The starting design was a 71-residue minibinder with two helices, set against protein-S-isoprenylcysteine O-methyltransferase Ste14 from Pseudonocardia. Its second helix made most of the contacts. All structures and binding effects here are a prediction model's presumably reasonable guesses, and none was measured.

Target sequence: MTTADRAARLANTVLTVATIPLLHRMRNDLDRNGTLRRGTQMMMWAAYATFGVLLTDSLARHRDVPTGRRVAGYAVAAAGTALAGACMTPFASPQQLNGGETGELITGGIYNYSRNPQYTGFVAATAGLAAARDSPRAALLAIELAVVVRAWAAVEERHLQRQFGTAYGRLCGRVPRWIGVRS

Starting design: SALEALEAIDKALKKRLKKLRKKIKKLEAKGKKEDDDEIDNLLLAYILTDFTRQFVQILVNFAEFEEAAAQ

Predicted structure:
Amino acid sequence: MTTADRAARLANTVLTVATIPLLHRMRNDLDRNGTLRRGTQMMMWAAYATFGVLLTDSLARHRDVPTGRRVAGYAVAAAGTALAGACMTPFASPQQLNGGETGELITGGIYNYSRNPQYTGFVAATAGLAAARDSPRAALLAIELAVVVRAWAAVEERHLQRQFGTAYGRLCGRVPRWIGVRS
Amino acid sequence: SALEALEAIDKALKKRLKKLRKKIKKLEAKGKKEDDDEIDNLLLAYILTDFTRQFVQILVNFAEFEEAAAQ
């Protein structure tokens, strides 16, 4: 293992460990103020940027990959990216800001299959890229992203349960957390 | 400017979150079973809108930092 590989793995480990106190800070901010303090938001931004740099670096390496795996990996990555992108499209015409059109869009869309399609999309995209490039470092990043996203989802779910109570509990029983068929 | 546009979007998203929360609470208070699907859809809209607002807030913070650094 090269010095550069060792440094990247150490940086990845430090990032993962540092997210633990960040998640606690985020939970405390939501409990006390209902929103994240600016300092907490900046720490989140730094974590996102660090993850992006490590992922980009991990994908730069070349490996021999069977065509079937490369195609399947990129297909999964494209699907994950599309899923995350679909969740980010309502930056809002004025009509969407009034709620009616967004409500109708959600009724017929991806939210029948997932309460957190954006996070499922991010993990799927990273995992697909790791598979297509046969990158152990990117695979490790995908696993760590999944763990962090699961922990963050728990923080968000706690906040939503406190805010909406029984209505949110009913939603959780009907729509899967990550991906599935509603019951 | 980009900051002004982002701040306007942030304000609009906060207003929408308040509207969604009020409508959810109003429908819950009525207690009609036929409203359960609409409440679910409004909750999903709330979750999506709140995710979008969090992302926009990060962009606002970045834009404020860049404007301060340029001075």

At one end of the second helix, binder Asp36, Asp37 and Asp40 paired with target Arg170 and Arg174. Its largely hydrophobic middle lay against target Phe91, Tyr111, Leu160 and Phe164, and its far end reached target Gln41 and Trp45. Each trial made one mutation in the template, the best design up to that point.

The first trial, p.Ile47Tyr, was predicted to impair binding severely. Isoleucine had rested against target Leu160, whereas with tyrosine the binder could not be placed reliably. The larger ring may not have fitted, though there were no trustworthy contacts to check.

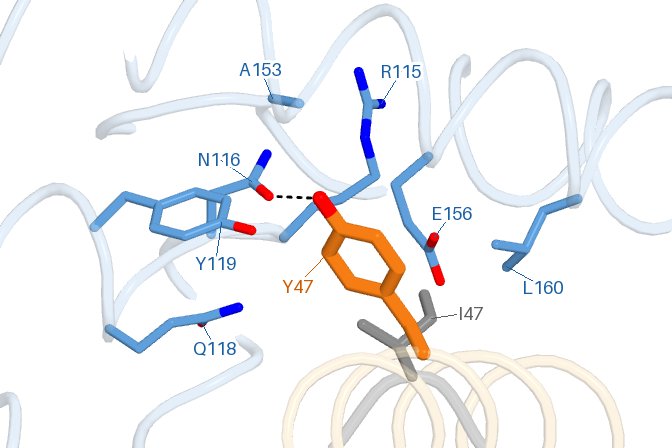
The p.Ile47Tyr site, with the old side chain gray, the new one orange and target residues, including Tyr119, Glu156 and Leu160, blue. Each close-up shows one of several predicted models, with close polar atoms joined by dashes; the description keeps to bonds found in a majority of the models.

On the first helix, p.Glu28Ile was predicted to impair binding. Glutamate had hydrogen-bonded to the backbone of target Ala167, but isoleucine found no lasting partner. The binder shifted and lost hydrogen bonds to target Gln163 and Gln41, suggesting that the glutamate helped position it.

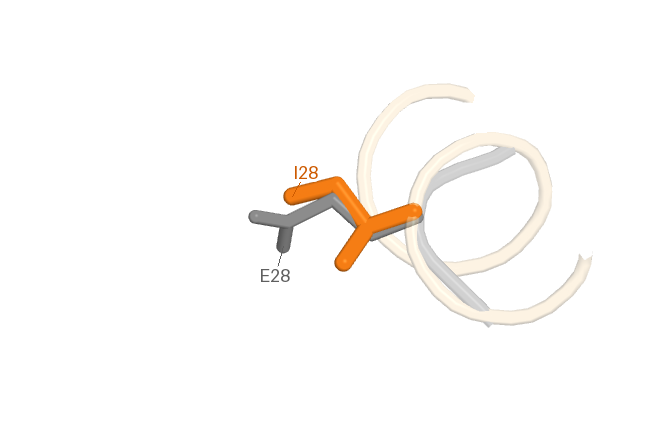
The p.Glu28Ile site, with the old binder overlaid on the new pose and no target residue near enough to draw.

Impaired binding was also the prediction for p.Leu48Pro. Leucine had touched target Cys87, Pro90 and Tyr111, while proline met Thr107 and Tyr111. Proline lacks the backbone NH that a helix uses for hydrogen bonding, so it may have disturbed the helix as well as the packing.

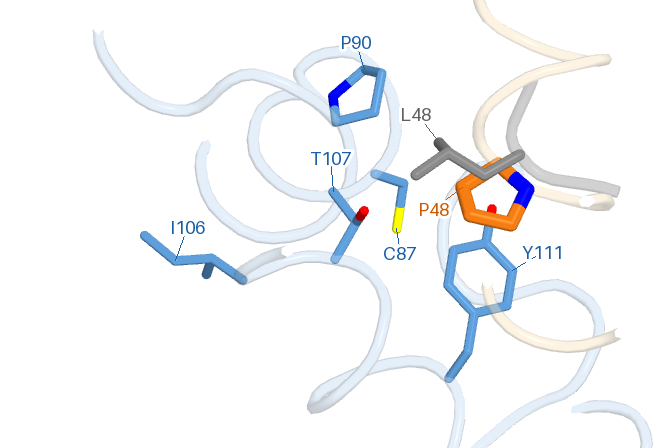
The p.Leu48Pro site with target Cys87, Pro90, Thr107 and Tyr111.

With p.Val56Phe, predicted binding stayed about the same. Valine's contact with target Phe91 gave way to a glancing one with Met88, so the added bulk apparently bought no useful packing.

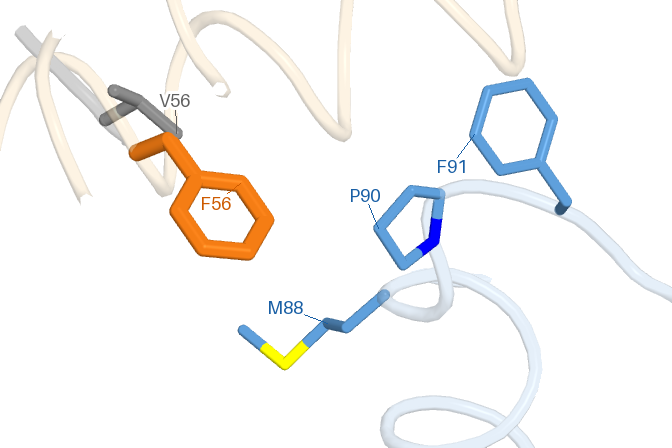
Target Met88, Pro90 and Phe91 around p.Val56Phe.

The charge reversal p.Asp36Arg was predicted to improve binding, and it entered the template. Aspartate had formed a salt bridge with target Arg170, and arginine still lay against that residue despite their like charges. Meanwhile, binder Glu28 gained a salt bridge to Arg170, although the first helix lost its hydrogen bonds to the backbone of target Gln163 and Ala167. The new pairing may have compensated, but the contacts did not fully explain the gain.

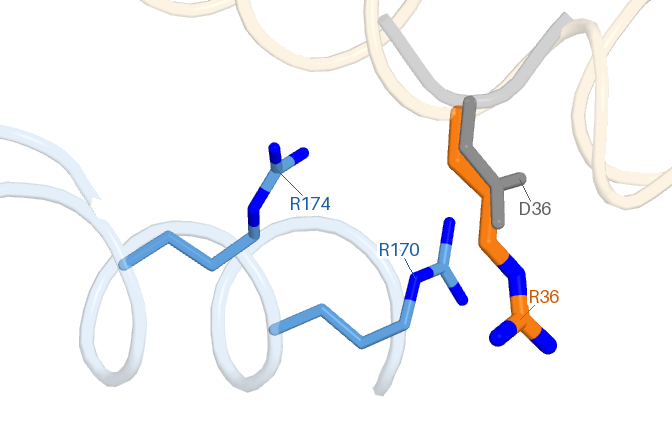
The p.Asp36Arg site with target Arg170 and Arg174.

Next, p.Arg16Lys left predicted binding essentially unchanged. In this template, arginine only grazed target Gln96, Leu97 and Gly99. Lysine kept the positive charge and leaned on Leu97, apparently an even trade.

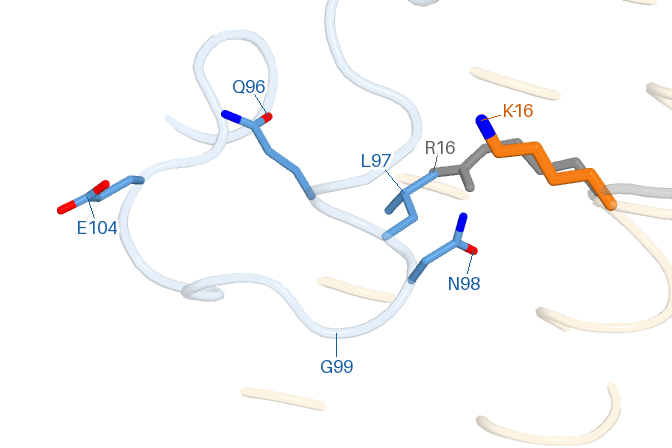
Target Gln96, Leu97 and Gly99 around p.Arg16Lys.

The mutation p.Asp40Tyr was predicted to impair binding greatly. Aspartate had touched target Leu171 and formed a salt bridge with Arg174. Tyrosine contacted both, reached target Val175 and hydrogen-bonded to Asn112, but the salt bridge was gone, as was the hydrogen bond from binder Asn41 to target Arg182. Extra packing probably could not replace a negative charge among these arginines.

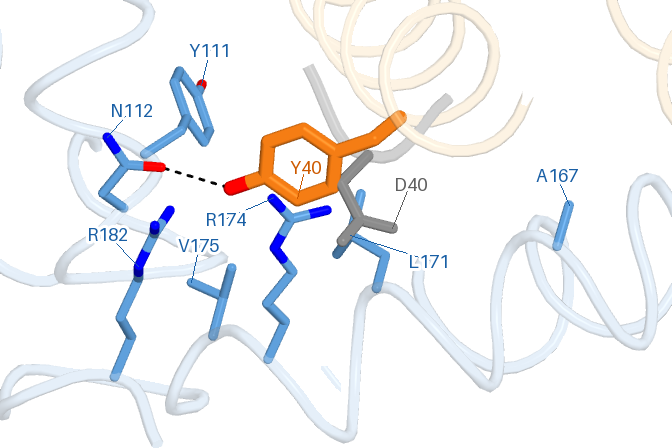
The p.Asp40Tyr site with target Asn112, Leu171, Arg174, Val175 and Arg182.

No appreciable change in binding was predicted for p.Ala45Leu. Alanine had brushed target Thr107 and leucine reached Ile106, a hydrophobic contact that seemed to add little.

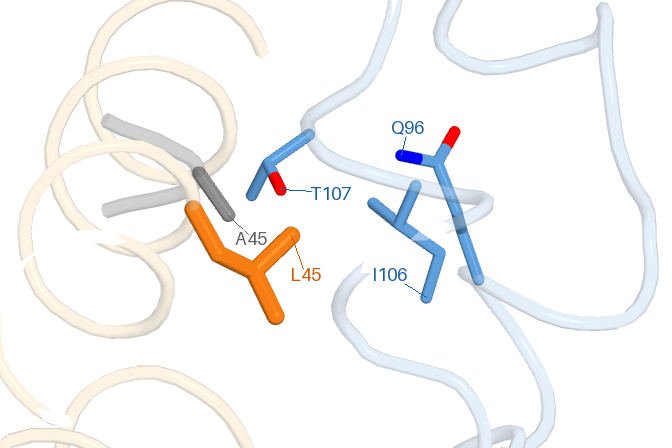
Target Gln96, Ile106 and Thr107 around p.Ala45Leu.

For p.Arg53Pro, the prediction was severely impaired binding. Arginine had scarcely met target Thr35, yet the variant had no dependable placement on the target. Damage to the second helix was a likelier cause than the loss of so faint a contact.

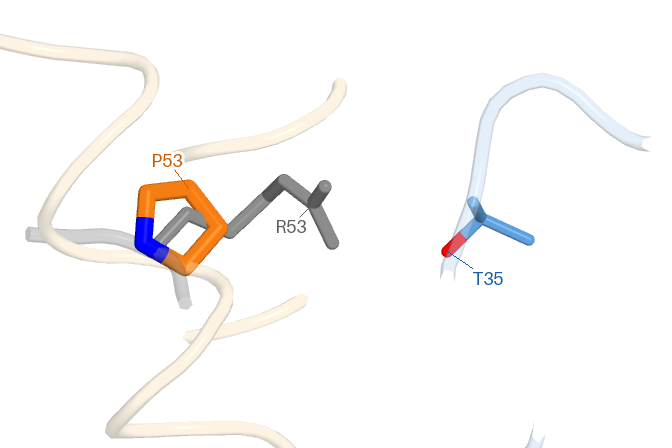
The p.Arg53Pro site with target Thr35.

Farther along that helix, p.Asn61Ile was predicted to improve binding and was carried forward. Asparagine had hydrogen-bonded to target Gln41, whereas isoleucine nestled against Arg38, Gln41 and Met42. Methionine and the carbon stems of arginine and glutamine offer nonpolar surface, and covering it was plausibly worth more than the hydrogen bond.

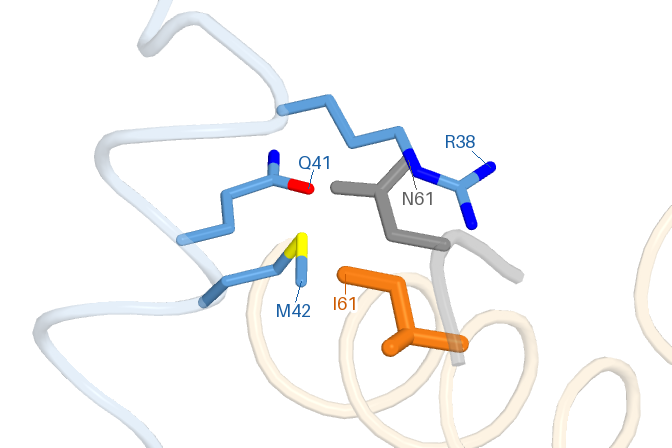
Target Arg38, Gln41 and Met42 around p.Asn61Ile.

Predicted binding held level with p.Asp50Met. Aspartate had no persistent target partner, and methionine only skimmed target His159 and Leu160, consistent with a position at the edge of the interface.

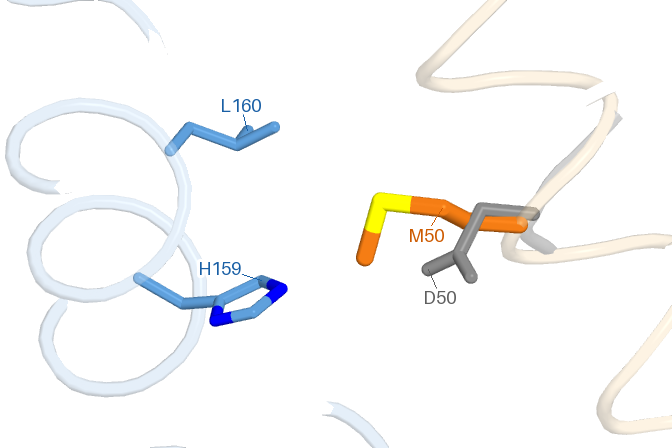
The p.Asp50Met site with target His159 and Leu160.

The mutation p.Leu42Met was likewise predicted to be neutral for binding. Neither side chain engaged the target consistently, and a new contact between binder Arg16 and target Gly99 made no evident difference.

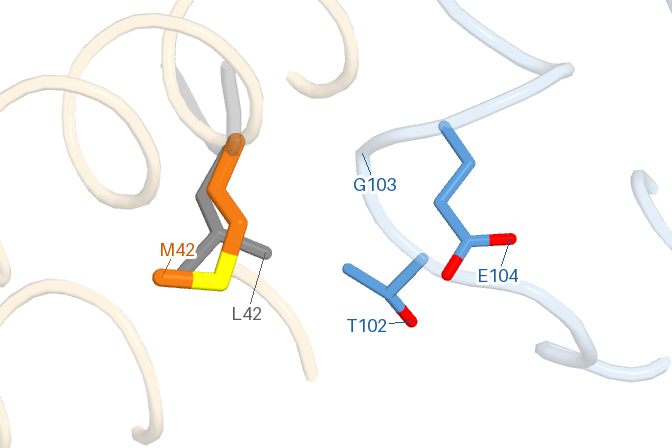
Target Thr102, Gly103 and Glu104 near p.Leu42Met.

Then p.Phe51Gln was predicted to improve binding, and the template took it on. Phenylalanine had pressed against target Met88 and Gln118. Glutamine instead hydrogen-bonded to target Asn116 and Glu156 and lay against Tyr119. Its amide can both donate and accept hydrogen bonds, which probably suited this polar pocket better than a nonpolar ring. Elsewhere, binder Ala12 gained contact with target Leu97, and binder Leu13 and Thr49 with target Phe91.

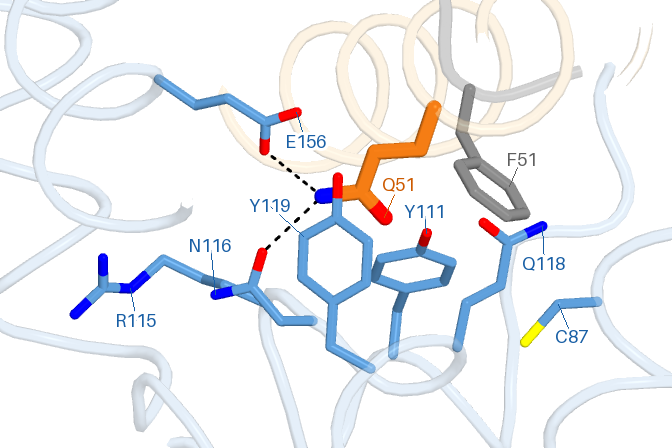
The p.Phe51Gln site with target Asn116, Gln118, Tyr119 and Glu156.

One helical turn away, p.Leu48Gln was predicted to improve binding further and was kept. Leucine had by now been resting on target Cys87, Phe91 and Tyr111. Glutamine preserved the aromatic contacts and hydrogen-bonded to the backbone of Cys87. Binder Gln51 also gained a hydrogen bond to target Tyr111, and binder Arg16 settled against target Phe91. The glutamine seemed to add a polar anchor at little cost in packing.

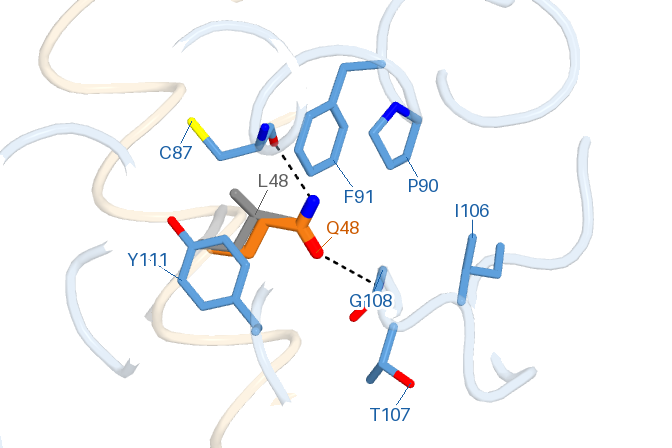
Target Cys87, Phe91 and Tyr111 around p.Leu48Gln.

At the same position, p.Gln48Ile was predicted to impair binding. Isoleucine touched target Cys87 and Tyr111, but its side chain could not make the hydrogen bond, and both this position and binder Arg16 lost contact with target Phe91. With leucine and proline also behind glutamine, packing alone appeared to be second best here.

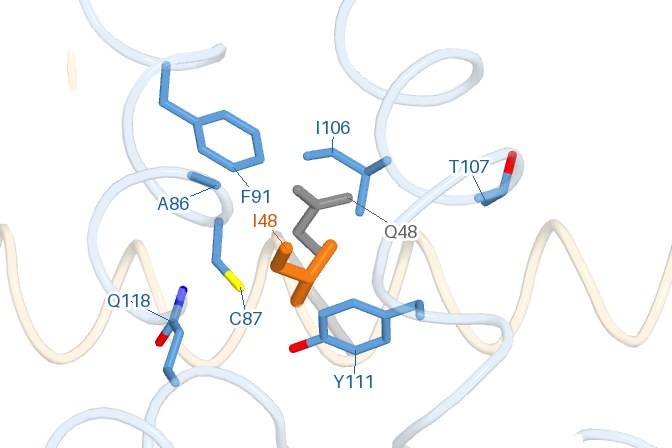
The p.Gln48Ile site with target Cys87, Phe91 and Tyr111.

Shortening a side chain through p.Leu44Ala was predicted to impair binding. Leucine had spanned target Tyr111, Leu171 and Val175, while alanine hardly reached Tyr111. Binder Asp40 gained a salt bridge to target Arg182, but binder Asn41 lost its hydrogen bond there, and binder Arg16 left target Phe91. The uncovered hydrophobic patch was the likely main cost.

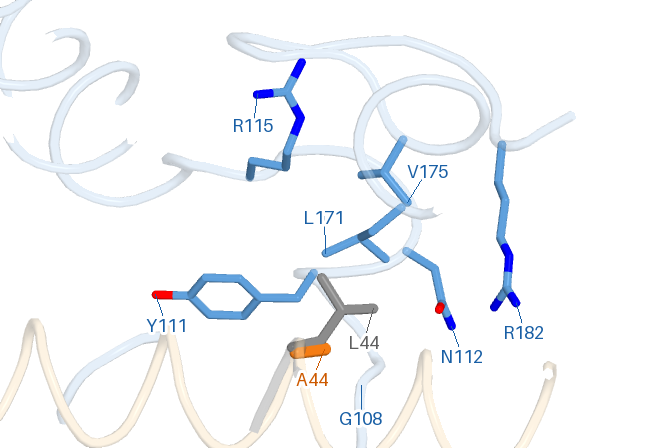
Target Tyr111, Leu171, Val175 and Arg182 around p.Leu44Ala.

The best design overall combined p.Asp36Arg, p.Leu48Gln, p.Phe51Gln and p.Asn61Ile. Together they were predicted to improve binding greatly over the start, with a confidently modelled interface.

Final design: SALEALEAIDKALKKRLKKLRKKIKKLEAKGKKEDRDEIDNLLLAYIQTDQTRQFVQILVIFAEFEEAAAQ

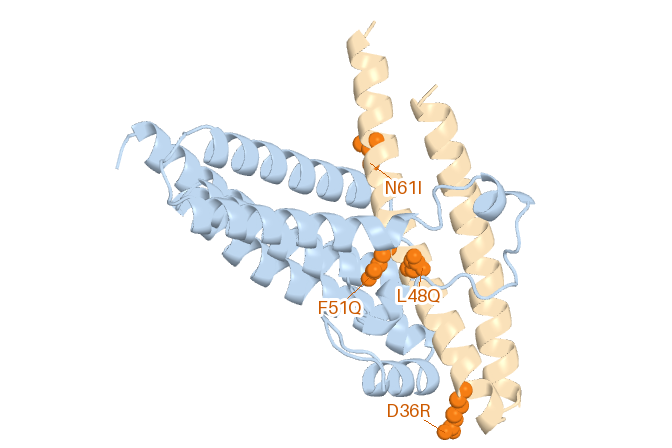
The whole final complex, with the target pale blue, the binder pale orange and the side chains that differ from the start as orange spheres.

Against this target, the predictions favored an unbroken second helix whose polar and nonpolar side chains matched the surface beneath them. At its center, they preferred glutamines at binder positions 48 and 51, hydrogen-bonding to the target's Cys87 backbone and to Tyr111, Asn116 and Glu156. Aliphatic side chains suited binder position 44 against target Tyr111, Leu171 and Val175, position 47 against target Leu160, and position 61 against target Met42 and Trp45. Acidic side chains at binder positions 28 and 40 complemented target Arg170 and Arg174, although position 36 did better with arginine than with aspartate.

The substitutions tried at binder positions 16, 42, 45, 50 and 56 made little predicted difference. What the predictions disfavored was proline within the second helix, tyrosine at 40 or 47, a side chain as small as alanine at 44, and isoleucine in place of the polar anchors at 28 and 48.